# Fitting a minibinder to a replication initiation protein

The site on this replication initiation protein from Bacteroidia poses a mixed chemical problem. Its helices expose nonpolar side chains, tyrosines and charges of both signs close together. Covering such a surface displaces water from greasy and polar groups alike.

Target sequence: MNIKNRNDYISLKKELRFNSSDYQDTQVVDMTQKAVDYTYDNLKEPENIYEGYDIEFEAEITDIALSIDAHLQKNKKNKKSHVIRKFILDVINTEKYKKGRSGFIYLLYILKMDDSLKQIAIEKKDFWNSSRMAFQLLYALYRRKIRGFSQEAETLIMNFPKDTELKQYAYKYIEQQTNEIYKIL

Starting binder, 71 residues: MSILGFMASKIKSILGVDVEAAMPVLNNIEAGSKLFDALQDFREEHPDASDEEVKEMLEKAVEKLKKELES

All structures and outcomes here are computed, and none is measured in the lab.

In the starting model, binder helix 1 lays I3, F6 and M7 against the target. Helix 3 meets target Y106, Y109, Y139 and Y169, along with nearby charges. Each mutant is made from the running best and compared with it.

## M7V/F36Y/E44K

The calculation strongly disfavors M7V/F36Y/E44K. In the starting binder, M7 lies against target E165 and Y169, F36 touches target Y139, and E44 hydrogen-bonds to target Y109 and pairs with R143. Lysine would put a positive charge beside that arginine, a plausible penalty. However, the mutant cannot be placed reliably, and the shorter valine or added hydroxyl could also contribute.

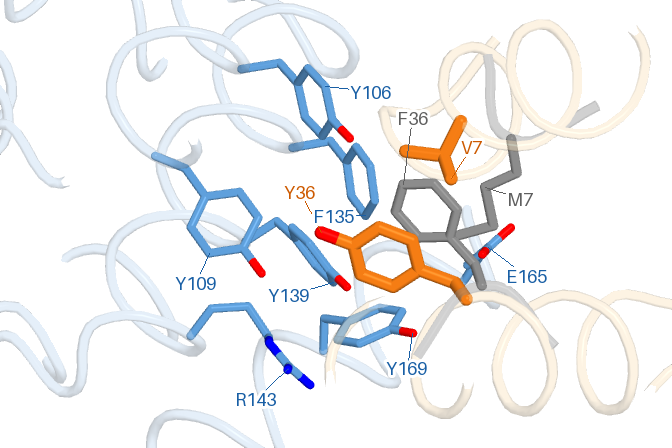
F36Y and M7V laid onto the earlier pose near target Y139 and Y169, with old side chains gray, new ones orange and target residues blue. These views use one predicted model apiece and draw its polar contacts as dashes; the text follows the consensus of the predictions, so the two can differ.

## F6G/D37N/R43M

F6G/D37N/R43M is also heavily disfavored, and its pose is uncertain. Glycine removes the ring that rests on target T62, L66, Y106 and Q136, and it tends to loosen helices. On helix 3, D37N and R43M erase the charges that pair with target K172 and D69, respectively. Any of these losses could matter.

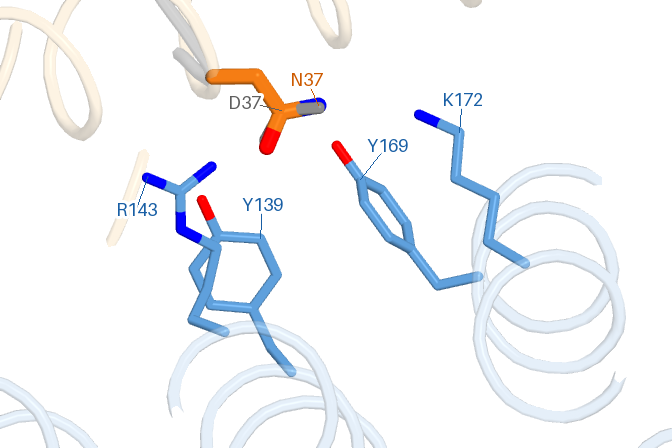
D37N laid onto the earlier pose, beside target Y139, R143, Y169 and K172.

## F36W/D41E/E44F

The helix 3 mutant F36W/D41E/E44F is disfavored by a wide margin. Tryptophan needs more room beside target Y139, D41E lengthens an acidic partner of target R143, and E44F replaces another with an uncharged ring. Crowding and lost charge pairing are reasonable suspects, though no dependable pose is available to check them.

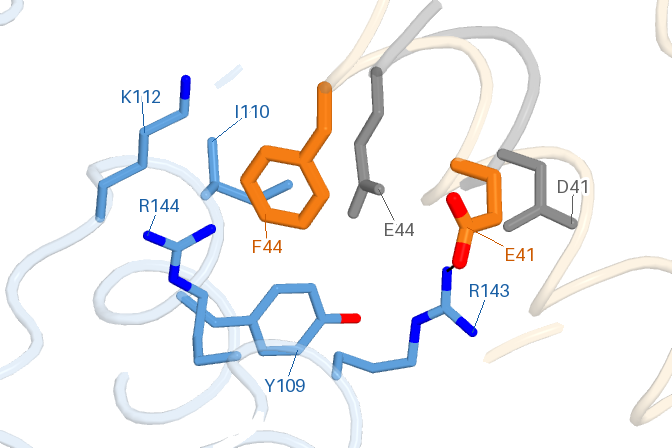
E44F and D41E with target Y109, R143 and R144.

## I29T/S33R/D37W

I29T/S33R/D37W is sharply disfavored. Along helix 3, binder I29 originally touches target T164 and E165, while S33 sits against target Y169. Binder D37 hydrogen-bonds to target Y139 and Y169. Arginine and tryptophan may overfill this space, and tryptophan cannot accept hydrogen bonds as a carboxylate does. The mutant's placement is too uncertain to read new contacts.

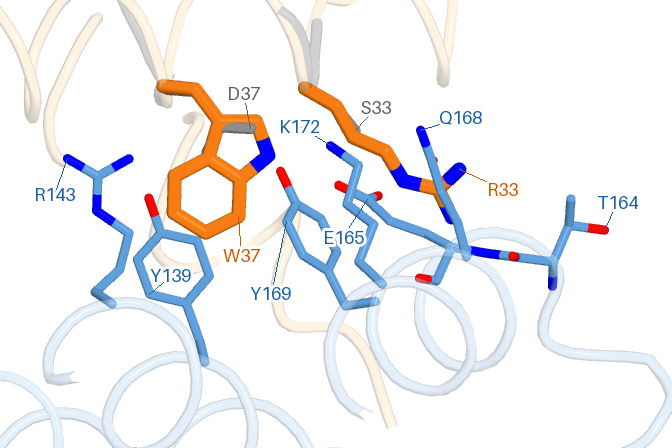
D37W and S33R laid onto the earlier pose, near target Y139, E165 and Y169.

## Q40I/E44Q/D51W

The calculation strongly disfavors Q40I/E44Q/D51W and again settles on no clear complex. Isoleucine cannot keep binder Q40's hydrogen bond to target Y106. E44Q removes the charge facing target R143, and D51W, on helix 4, removes the one facing target K74. Their separate costs are unknown.

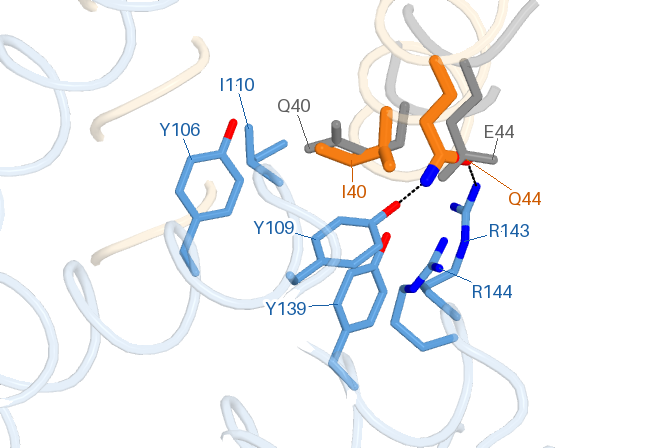
Q40I and E44Q among target Y106, Y109, Y139 and R143.

## R43Y/D51Y/M57F

R43Y/D51Y/M57F is favored, and all three mutations enter the running best. Binder Y43 still leans on target Q73 but gives up the salt bridge to D69. On helix 4, Y51 loses the pairing with target K74, and position 57 makes no lasting target contact before or after. These contacts do not explain the gain, but they show that those salt bridges are dispensable in this combination.

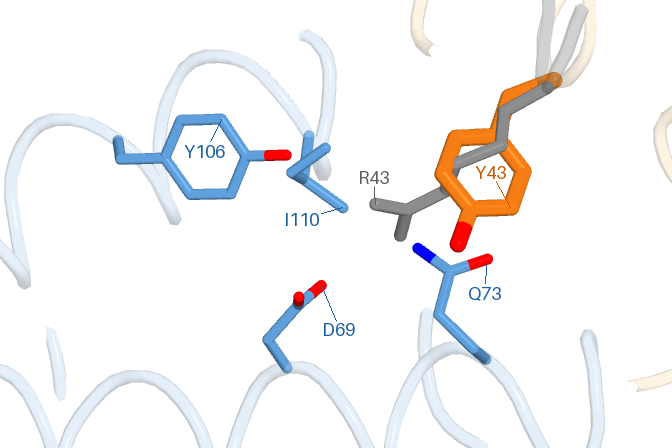
R43Y beside target D69, Q73, Y106 and I110.

## F6Y

Though it adds only a hydroxyl, F6Y is strongly disfavored. The helix 1 ring stays against target T62, L66, G103 and Y106 but loses Q136. New contacts elsewhere, including a hydrogen bond from binder K10 to target Y106, do not compensate. A likely reading is that the hydroxyl sheds water without finding a partner in this pocket.

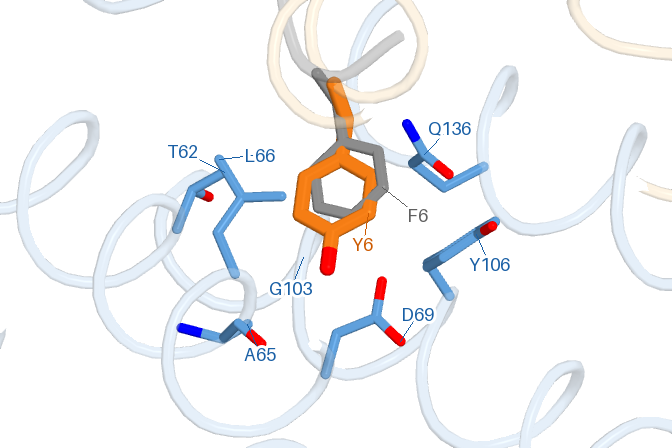
F6Y surrounded by target T62, L66, G103, Y106 and Q136.

## Q40W

Q40W is heavily disfavored. In the running best, binder Q40 hydrogen-bonds to target Y106 and Y109 and rests against Y109 and Y139. Tryptophan touches target Y106, Y109 and I110 without those bonds, and binder M7 loses target Y169. Extra bulk appears to be a poor substitute for an amide that engages the tyrosine hydroxyls.

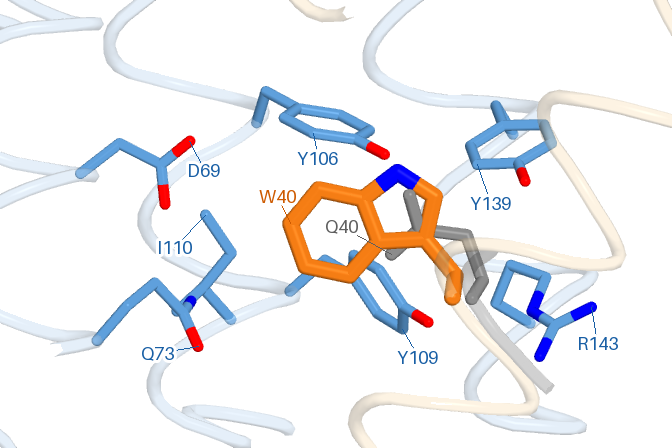
Q40W with target Y106, Y109, I110 and Y139.

## I3T

The calculation disfavors I3T. Near the start of helix 1, isoleucine touches target E165, whereas the smaller, more polar threonine keeps no consistent contact. Binder D48 now reaches target K76, but this apparently does not repay the lost packing.

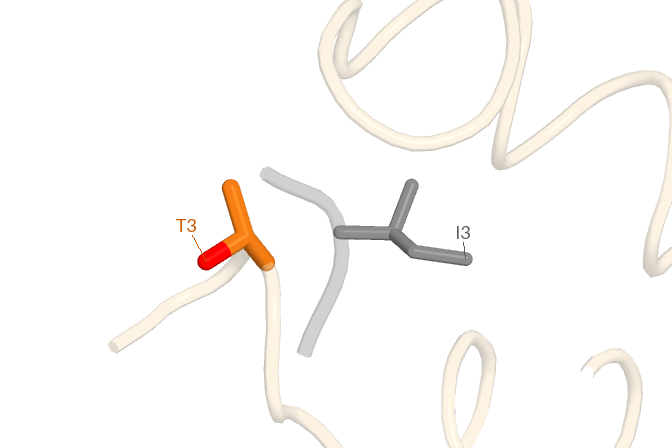
I3T, with the old binder laid onto the new pose and no target residue near enough to draw.

## G32A/Y43R/E70D

G32A/Y43R/E70D is favored and becomes the running best, retaining Y51 and F57. The restored R43 pairs with target D69 and hydrogen-bonds to Q73. Binder A49 gains a backbone hydrogen bond to target Q73 and Y51 reaches target K74, while Q40 loses its bond to target Y109.

Binder positions 32 and 70 have no persistent target contact, although alanine may steady helix 3 better than glycine. Arginine offers the most visible explanation, but its contribution is not isolated.

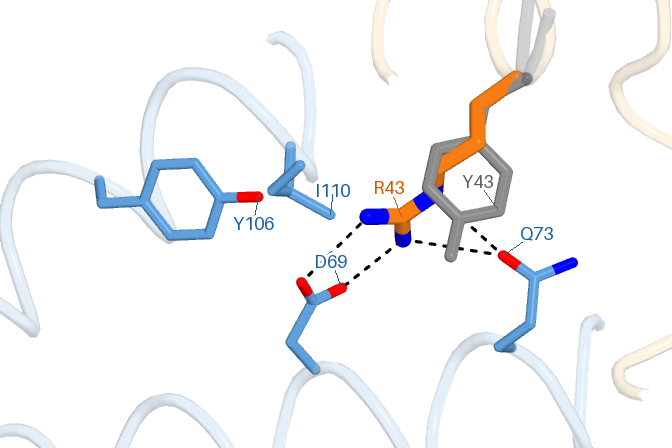
Y43R beside target D69 and Q73.

## M1F/K10E/D37E

M1F/K10E/D37E is disfavored by a large margin. At the binder's N terminus, phenylalanine loses methionine's contacts with target E58, A59 and T62. On helix 1, K10E turns a salt bridge with target D69 into a close approach of negative charges, though it adds a hydrogen bond to target Y106. Binder E37 keeps the tyrosine hydrogen bonds and switches from target K172 to R143. Repulsion and lost terminal packing are both plausible causes.

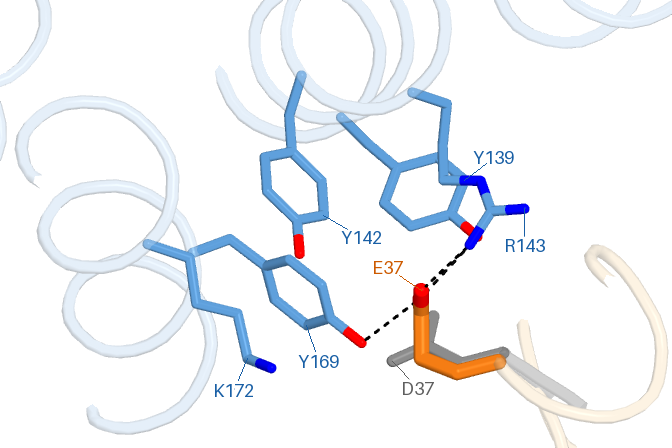
D37E with target Y139, R143, Y169 and K172.

## M7A/P47E/S50K

The calculation strongly disfavors M7A/P47E/S50K. Binder M7 lies against target F135 and Y169, while alanine only grazes E165. In the binder loop, E47 keeps the backbone bond to target K76 and adds a salt bridge to K112, and S50K loses a faint contact with target Q73. Binder M1 and I3 also lose contacts, so poorer packing around helix 1 may outweigh the new charge pair.

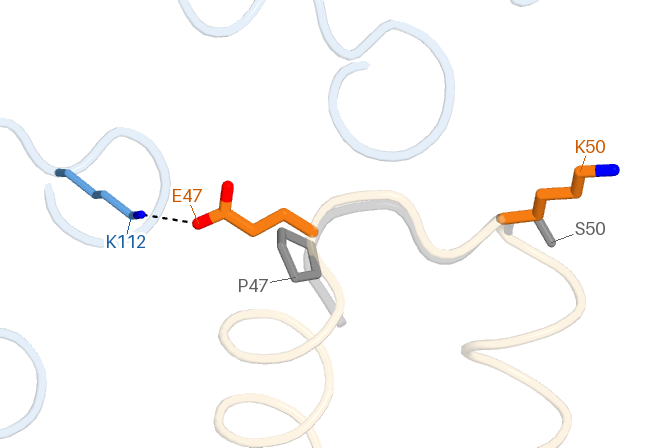
P47E and S50K with target K112.

## P47D

P47D is neither favored nor disfavored, and the running best keeps proline. The backbone hydrogen bond to target K76 fades to a marginal contact, which suggests that this loop interaction contributes little.

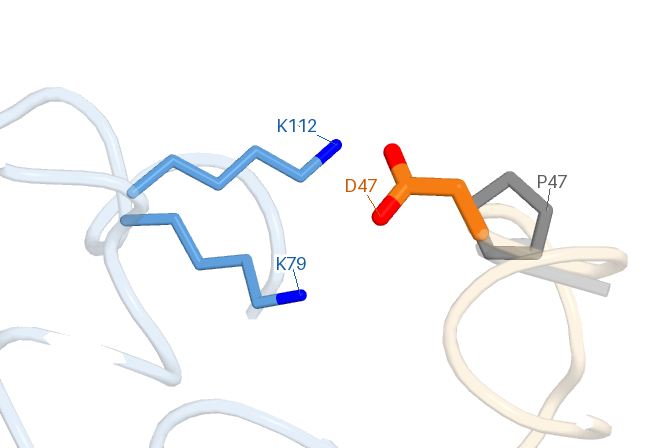
P47D near target K79 and K112.

## Q40M

Q40M is disfavored. Methionine preserves the packing against target Y109 and Y139 but loses the hydrogen bond to Y106, and contacts around binder helix 1 rearrange. Because methionine is close to glutamine in size, bulk alone is unlikely to explain the results at this position. Isoleucine, tryptophan and methionine all lack the amide.

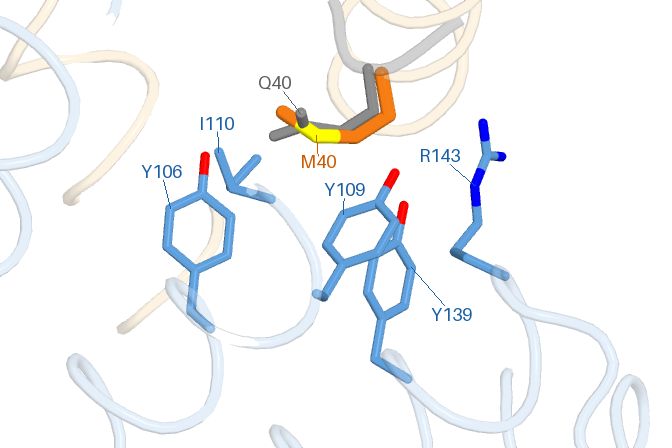
Q40M among target Y106, Y109 and Y139.

## K12L

The calculation strongly favors K12L, which joins the running best. Neither lysine nor leucine at this helix 1 position holds a contact with the target, yet the pose shifts. Binder S2 gains a hydrogen bond to target E165, and I3 trades packing against target E165 for R132. Binder M1 leaves target A59 and T62.

Leucine may change how helix 1 sits against the rest of the binder, and thus how it meets the target. The gain belongs to this single mutation, but that mechanism is an inference.

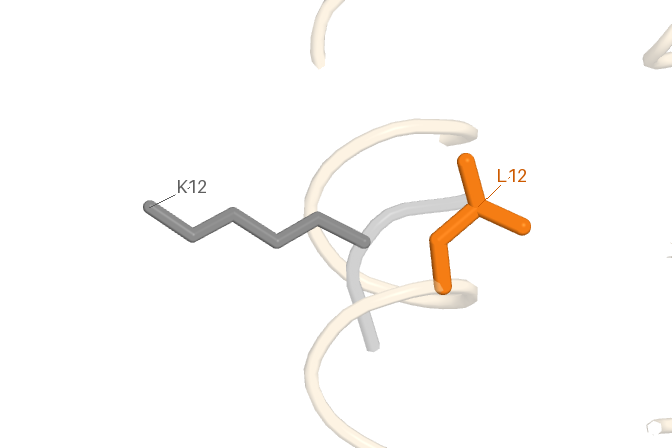
K12L, with no target residue close enough to show.

## A49N

The calculation is indifferent to A49N, so alanine stays. This loop residue hydrogen-bonds to target Q73 through its backbone, which either side chain allows. A regained salt bridge between binder D37 and target K172 brings no evident benefit.

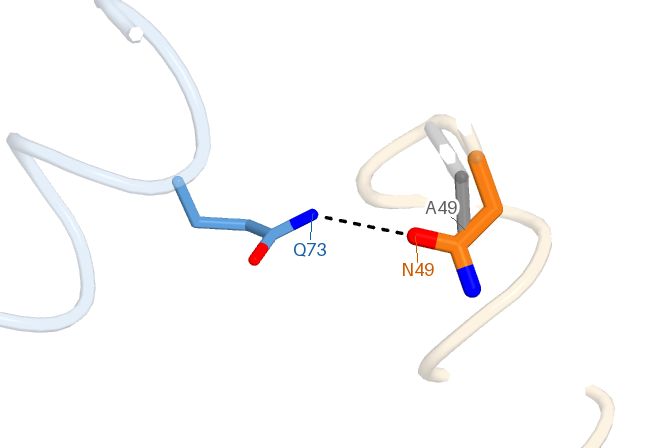
A49N beside target Q73.

## The resulting design: K12L/G32A/D51Y/M57F/E70D

The best design overall carries K12L/G32A/D51Y/M57F/E70D. It is strongly favored over the start, and its interface is predicted with confidence.

Final sequence: MSILGFMASKILSILGVDVEAAMPVLNNIEAASKLFDALQDFREEHPDASYEEVKEFLEKAVEKLKKELDS

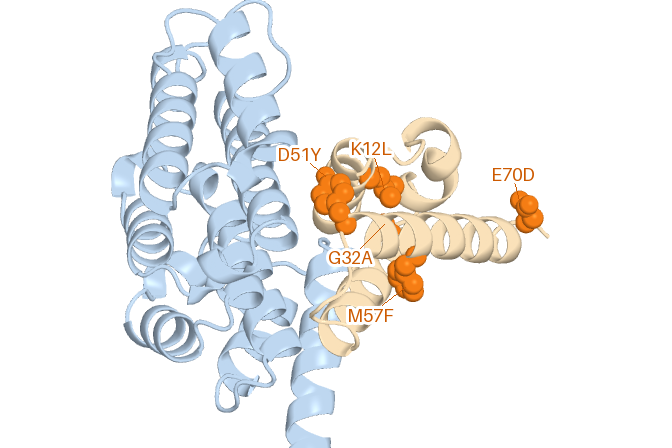
The whole final complex, with the target pale blue, the binder pale orange and side chains that differ from the start as orange spheres.

## What this target wants from a binder

On helix 1, the predictions favor a substantial nonpolar face. In the final pose, binder I3 and L4 cover target F135, F6 meets target A59 and T62, and M7, I11 and I14 gather around target L66. Single mutations support isoleucine over threonine at position 3 and phenylalanine over tyrosine at 6, although both comparisons precede the pose shift.

On helix 3, they favor polar groups matched to the target's tyrosines and charges, alongside the packing of binder F36. The best-supported case is the Q40 amide, facing target Y106 and Y109. Acidic binder residues D37, D41 and E44 surround target R143, and binder R43 pairs with target D69, though the evidence for these comes from combined mutations.

The predictions argue against nonpolar replacements for binder Q40. Less directly, they warn against shrinking F6 or M7, crowding positions 33 to 37, and reversing the charge at 10 or 44. Loop positions 47 and 49 tolerate the single mutations tried. Positions outside the interface also deserve attention, since leucine at 12 gives a large predicted gain with no lasting target contact of its own.